# Design review: a minibinder for a BIM1-like domain protein

The target was the copper acquisition factor BIM1-like domain-containing protein from Orbiliaceae.

Target sequence: MHLNILRITLLALSSMQYASAHFFLKIPTYIGYTDTTESTAPCGGYTSTDRSAGVTNWTVNGFPVGITSTHQYVYYEFKAALLSAPTVWVSLTPTVHLTSGGYPYFCEPSIPGVAAWVGEDAILQVIQHASDGTLYQCAAIKFVSGGPYTGYTTSKCRNSTSPATAAEWGTWTTYTFPP

Starting minibinder: MNEKALEILLEVAKENPGKDADELFQIWKARLKEKGYSATEEDAMDVFAEFYEYWRAKEAGENPELDFSTLPPIIQ

Folding the sequences together gives this model.
């Protein structure tokens, strides 16, 4: 009787740990990251209005978003909210569907800002949708006039290439590195 | 330093046939911690991603290079 309760508890904890795949927002600088809470909306367990990691100026004619991920075959949403209305999100782009490429490195080199919000403090939200769950990262930003911003390095924003026949791509079990 | 981390990843991959990249990453992180290495979660993912991209490119026949000097350190 009492053993069944323990087994159910352990099974539930194991189920909640399925999100072993994660992503980091490389640019702009993220508010915070914790792998066990990355699935918690809206900002991966972090307070959306936290500015303590620094505020990135987002040039409204374009700013890069760079991502490192352990998930293939995902959709990304890129949203923003005013700091003054931090629960009211607008989409910066259509949803981006990755069917090949963009793993482990994805970069959208020029995402527009909200031109009407130039001068305003805001919050970027990046949402990763995969077949096994949804993950969230946020960044503290401020929209500014101008752009596109091109002062980033490839270490922050680059794209992995994929072969067209990448069905075996991503499995380590079929390849042994030479000595 | 990062050469040893790669050696450990290759051992993990060999020991765990059928695991995907996400599963290998978690096993590899745990093995690094067990052997006394440390890194932030972000640094660990950056190093793993470079190793994975190198492996993917080799599998695709692209003759990639792996430059350990550009990787964040995995500290022992």
């Amino acid at each position: 009787m009492h053993l069944n309760i323990l087994r159910i508890t352990l099974l539930a904890l194991s189920s909640m740990q399925y999100a072993s795949a994660h992503f980091f927002l490389k640019i702009p600088t993220y508010i915070g990251y914790t792998d066990t809470t990355e699935s918690t909306a809206p900002c991966g367990g972090y307070t959306s209005t936290d500015r303590s990691a620094g505020v990135t100026n987002w040039t409204v004619n374009g700013f890069p978003v760079g991502i490192t991920s352990t998930h293939q075959y995902v959709y990304y949403e890129f949203k923003a909210a005013l700091l003054s209305a931090p629960t009211v999100w607008v989409s910066l782009t259509p949803t981006v569907h990755l069917t090949s490429g963009g793993y482990p490195y994805f970069c959208e080199p020029s995402i527009p800002g909200v031109a009407a919000w130039v001068g305003e403090d805001a919050i970027l939200q990046v949402i990763q949708h995969a077949s096994d769950g949804t993950l969230y990262q946020c960044a503290a930003i401020k929209f500014v006039s101008g752009g596109p911003y091109t002062g980033y390095t490839t270490s922050k924003c680059r794209n992995s290439t994929s072969p067209a026949t990448a069905a075996e791509w991503g499995t380590w079990t079929t390849y042994t590195f030479p000595p | 330093m990062n050469e040893k981390a790669l050696e450990i990843l290759l051992e993990v991959a060999k020991e765990n046939p059928g695991k995907d990249a996400d599963e290998l990453f978690q096993i590899w992180k745990a093995r690094l911690k067990e052997k006394g290495y440390s890194a932030t979660e972000e640094d660990a993912m950056d190093v793993f991603a470079e190793f994975y991209e190198y492996w993917r490119a080799k599998e695709a026949g692209e003759n990639p290079e792996l430059d350990f000097s550009t990787l964040p350190p995995i500290i022992q």

Every structure and every effect on binding described here came from computation, not from experiment.

## Variant 1: L9V + A21M

In the starting binder, L9 on helix 1 had no steady contact with the target, and A21 on helix 2 only grazed target Y103. With both mutations, predicted binding was greatly improved, and this variant became the working design.

V9 still made no steady contact, whereas M21 lay against target T70, Y103 and P104. The pose shifted: binder R56 gained a hydrogen bond to the target Y103 backbone, while binder K29 lost its salt bridge to target D35 and binder E50 its packing against target Y105. The long, flexible methionine plausibly covered a surface that alanine could not reach, although neither mutation was tested alone.

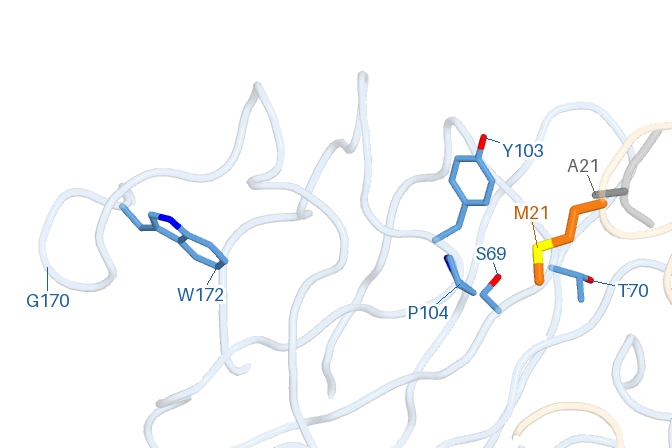
A21M, with the old side chain in gray, the new one in orange, and target residues including T70, Y103 and P104 in blue. These views use one predicted model apiece and draw its polar contacts as dashes; the text follows the consensus of the predictions, so the two can differ.

## Variant 2: M45P + E53D

Both positions were on binder helix 3. M45 rested on target H22, F24, T68 and T70, while E53 touched target Y105 and S160 and hydrogen-bonded to the latter. The modelled interaction got much weaker, and the pair was dropped.

The binder could not be placed with confidence, so its new contacts were unknown. Proline probably disturbed the helix as well as removing the methionine's packing, but the shorter reach of aspartate may also have mattered.

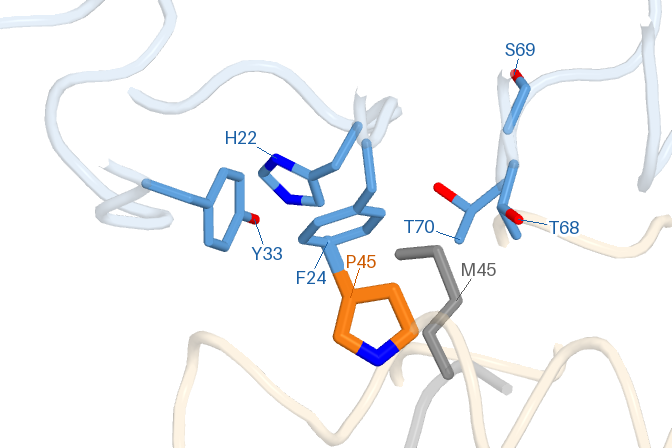
M45P beside target H22, F24, T68 and T70.

## Variant 3: F25H + A49V

Binder F25 on helix 2 leaned on target T70, and A49 on helix 3 sat against target P104 and Y105. Predicted affinity was far lower, leaving the working design as it was.

No reliable bound arrangement emerged. Histidine is more polar than phenylalanine, and valine is bulkier and less suited to a helix than alanine, so either mutation could have been responsible.

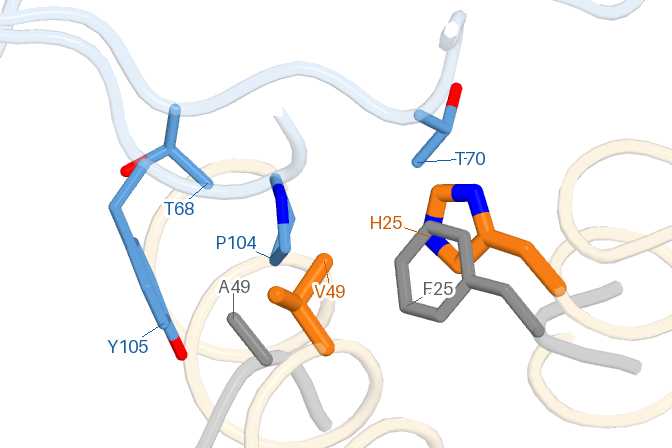
F25H + A49V with target T68, T70, P104 and Y105.

## Variant 4: F25L

This mutation replaced only the binder's aromatic ring next to target T70. Predicted binding was reduced, so F25 stayed.

L25 made only glancing contact with T70. Binder K29 recovered its salt bridge to target D35 and binder E50 its packing on target Y105, without making up the loss. Hydrophobicity alone seemed insufficient here, and the ring's reach and flat face probably suited T70 better.

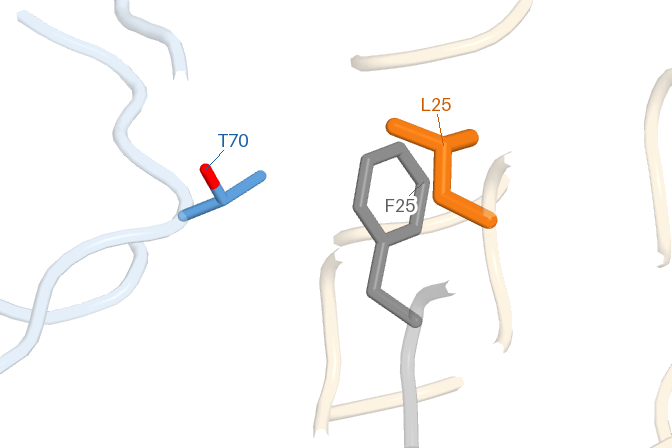
F25L next to target T70.

## Variant 5: E42H

Binder E42 on helix 3 packed against target F24 and Y30, hydrogen-bonded to Y30 and formed a salt bridge with target K26. The histidine variant was expected to be a much weaker binder and was set aside.

H42 kept the packing and the hydrogen bond, but not the salt bridge. Binder F25 also lost contact with target T70, and binder D46 replaced binder E41 against target F24. The missing negative charge beside K26 was the likeliest cause.

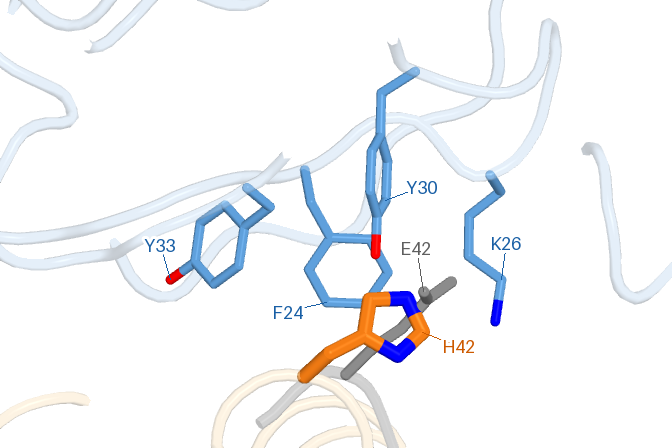
E42H among target F24, K26, Y30 and Y33.

## Variant 6: E42I

Isoleucine next replaced the same glutamate, the partner of target F24, K26 and Y30. Predicted binding was sharply reduced, and E42 was retained.

The model gave no dependable placement for the binder. A branched hydrocarbon can neither pair with lysine nor hydrogen-bond to tyrosine, which may explain the result.

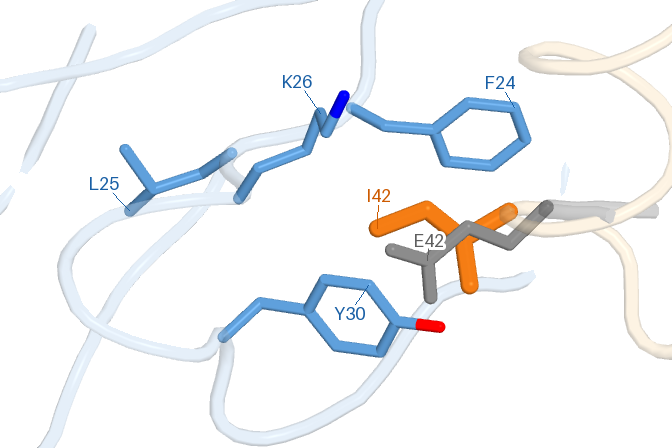
E42I with target F24, K26 and Y30.

## Variant 7: D22N

Binder D22 on helix 2 touched target A21 and T70 and hydrogen-bonded to T70. With asparagine, the modelled interaction got stronger, and D22N joined L9V + A21M in the working design.

N22 preserved those contacts and added a hydrogen bond to the backbone of target A19. The pose shifted, bringing binder Q26 and I27 onto target Y18 and binder M21 onto target Q72, while binder Y52 left target Y103. Asparagine is about the size of aspartate but is neutral and can donate hydrogen bonds, which probably suited the nearby target backbone.

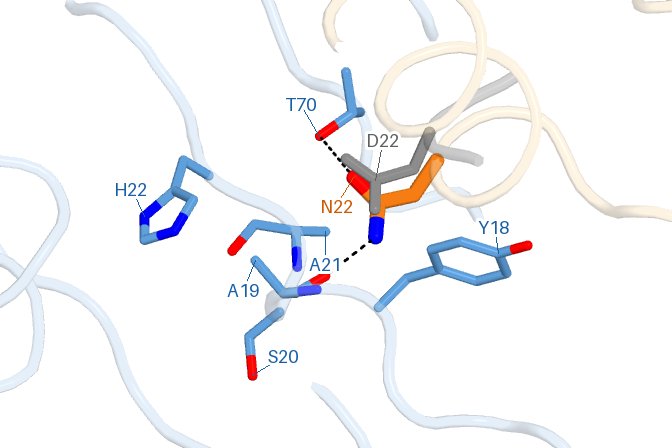
D22N near target Y18, A19, A21 and T70.

## Variant 8: Q26P

In the new working design, Q26 on helix 2 lay against target Y18. Proline gave a far lower predicted affinity and was not kept.

P26 had no lasting target contact, and the pose moved. Binder E23 lost target Y18, binder M21 lost target Q72, and binder N22 traded its hydrogen bond to target T70 for one between their backbones. Proline lacks the backbone NH that a helix relies on, so local distortion may have unsettled its neighbors.

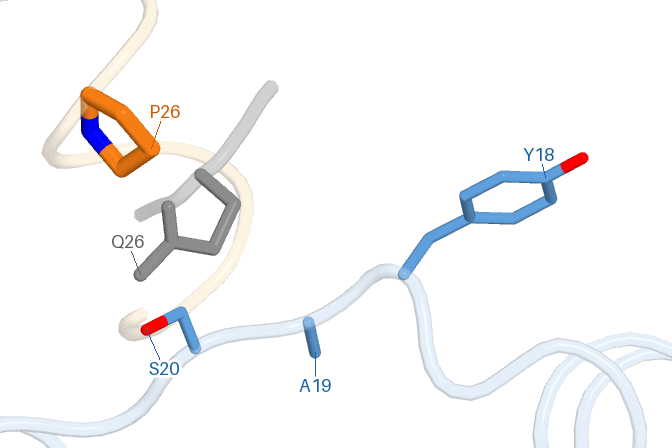
Q26P alongside target Y18, A19 and S20.

## Variant 9: N22L

Binder N22 contacted target A21 and hydrogen-bonded to target T70 and the A19 backbone. Changing it to leucine made the modelled interaction much weaker, so asparagine remained.

L22 only packed against T70, and binder M21 and I27 lost target Q72 and Y18, respectively. Leucine has a broadly similar shape but no polar atoms in its side chain, suggesting that the amide's hydrogen bonds mattered.

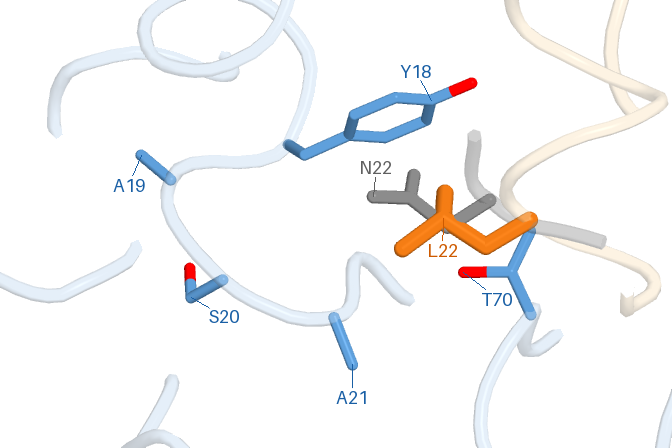
N22L with target A19, A21 and T70.

## Variant 10: N22Y + Q26V

These helix 2 mutations replaced the binder's amide bonded to target A19 and T70 and its glutamine resting on target Y18. Predicted binding was greatly reduced, and neither was carried forward.

Y22 spread over target A19, S20, A21, H22 and T70 and hydrogen-bonded to H22, but lacked asparagine's bonds. V26 made no steady contact, and binder E23 and I27 also came off Y18. Broader packing apparently did not replace what was lost, though the two mutations' effects could not be separated.

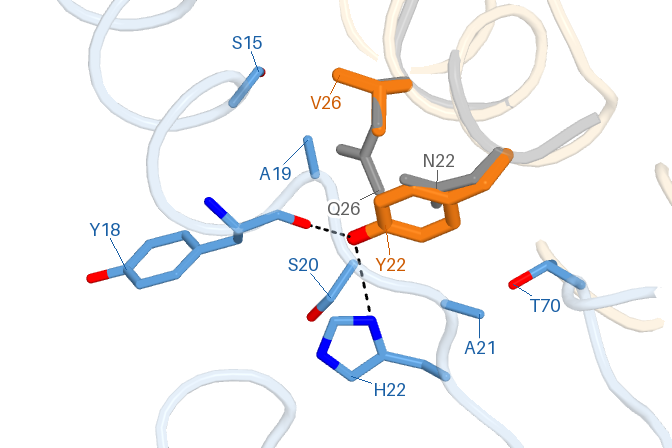
N22Y + Q26V, with the old binder laid onto the new pose, near target Y18, A19, H22 and T70.

## Variant 11: E42M

Methionine replaced binder E42, which still lay on target F24 and Y30 and paired with target K26. The result was expected to be a far weaker binder, and the working design stood.

No trustworthy complex was obtained. Methionine is unbranched and flexible like glutamate, so the outcome again suggested a need for the carboxylate.

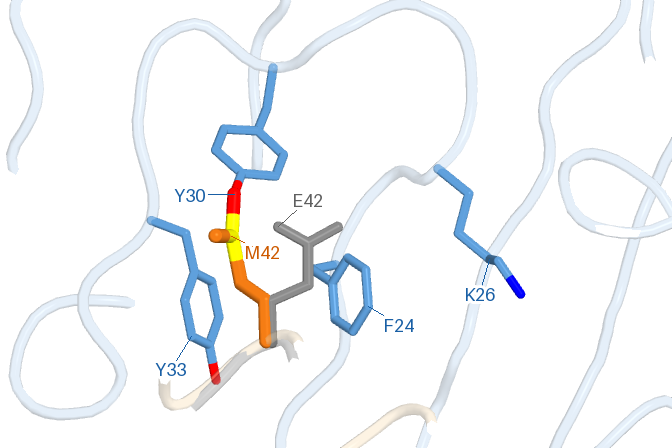
E42M beside target F24, K26, Y30 and Y33.

## Variant 12: E42R + R56E

Two charges on binder helix 3 were reversed. E42 had paired with target K26, and R56 had hydrogen-bonded to target S162 and the Y103 backbone. Predicted affinity was much lower, and both mutations were discarded.

R42 retained the contacts with target F24 and Y30 but lost the salt bridge. E56 lost the arginine's hydrogen bonds and merely brushed target T161. Binder Y52 left target P104, and a new salt bridge from binder E53 to target R158 did not compensate. The result fitted a need for negative charge at position 42, leaving the share of R56E uncertain.

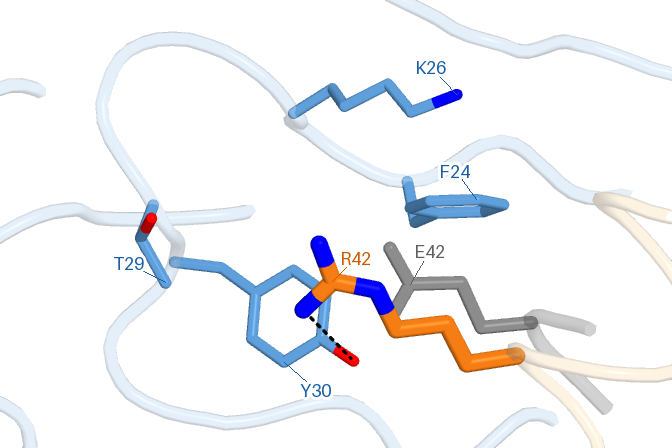
E42R near target F24, K26 and Y30.

## Variant 13: E23F

Binder E23 on helix 2 touched target Y18. With phenylalanine, predicted binding was essentially unchanged, and the working design kept E23.

F23 found no steady partner on the target, despite the nearby tyrosine ring. The original contact therefore probably contributed little.

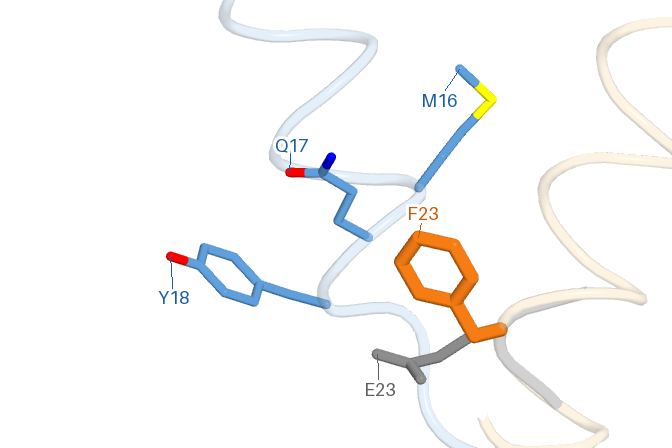
E23F with target M16, Q17 and Y18.

## Variant 14: M45L

Binder M45 on helix 3 nestled among target H22, F24, T68, S69 and T70. The modelled interaction got far weaker with leucine, so methionine was kept.

L45 reached F24, T68 and T70 but not H22 or S69. The pose shifted, separating binder M21 from target Q72 and binder N22 from target A21. The site seemed to need methionine's longer, unbranched shape, which proline had also lacked.

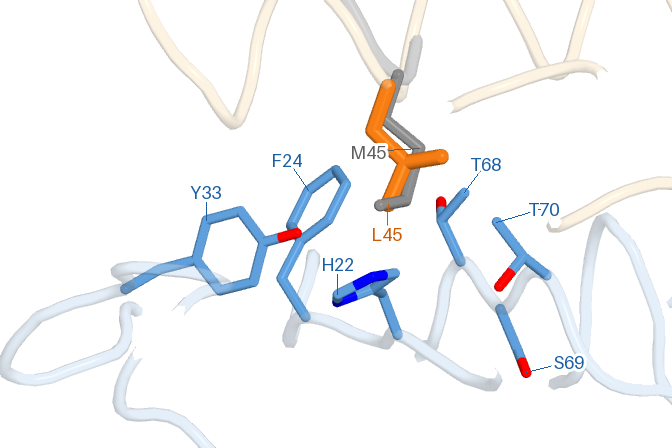
M45L among target H22, F24, T68, S69 and T70.

## Variant 15: F25Q + E42Y

Binder F25 on helix 2 had rested on target T70, and E42 on helix 3 had engaged target F24, K26 and Y30. Together, the mutations greatly reduced predicted binding and were rejected.

The binder's position was too uncertain to read contacts from. Single mutations had already shown both sites to be sensitive, so losing the ring and losing the charge may each have contributed.

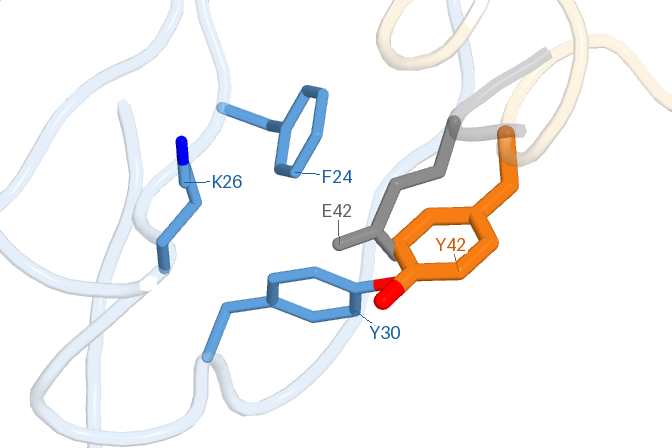
E42Y next to target F24, K26 and Y30.

## The final design: L9V + A21M + D22N

Variant 7 was the best overall, with a confidently modelled interface and a much higher predicted affinity than the starting design.

Final sequence: MNEKALEIVLEVAKENPGKDMNELFQIWKARLKEKGYSATEEDAMDVFAEFYEYWRAKEAGENPELDFSTLPPIIQ

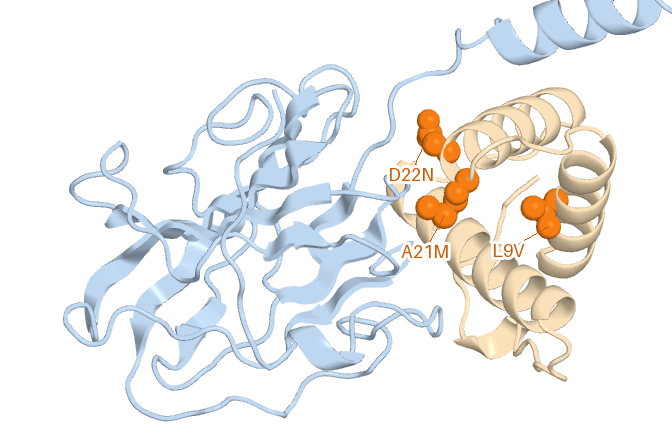
The final complex, with the target in pale blue, the binder in pale orange and the side chains of L9V + A21M + D22N as orange spheres.

## What this target wants from a binder

On binder helix 2, the predictions favored a long hydrophobic side chain at 21 against target T70, Y103 and P104, although M21 was introduced only alongside V9. They also favored a small neutral amide at 22, bonding to target T70 and the A19 backbone, and phenylalanine at 25 against T70. Position 23 tolerated the one change tried.

On helix 3, they favored glutamate at 42, paired with target K26, and methionine at 45, reaching across target H22, F24 and T68 to T70. Binder D46 and E50 formed further salt bridges with target K26 and R158, respectively, but were never varied. Binder A49, E53 and R56 were changed only in pairs with other mutations, so their individual needs remained open.

The predictions argued against proline in either interface helix, against removing the negative charge at 42, and against leucine as a stand-in at 22, 25 or 45.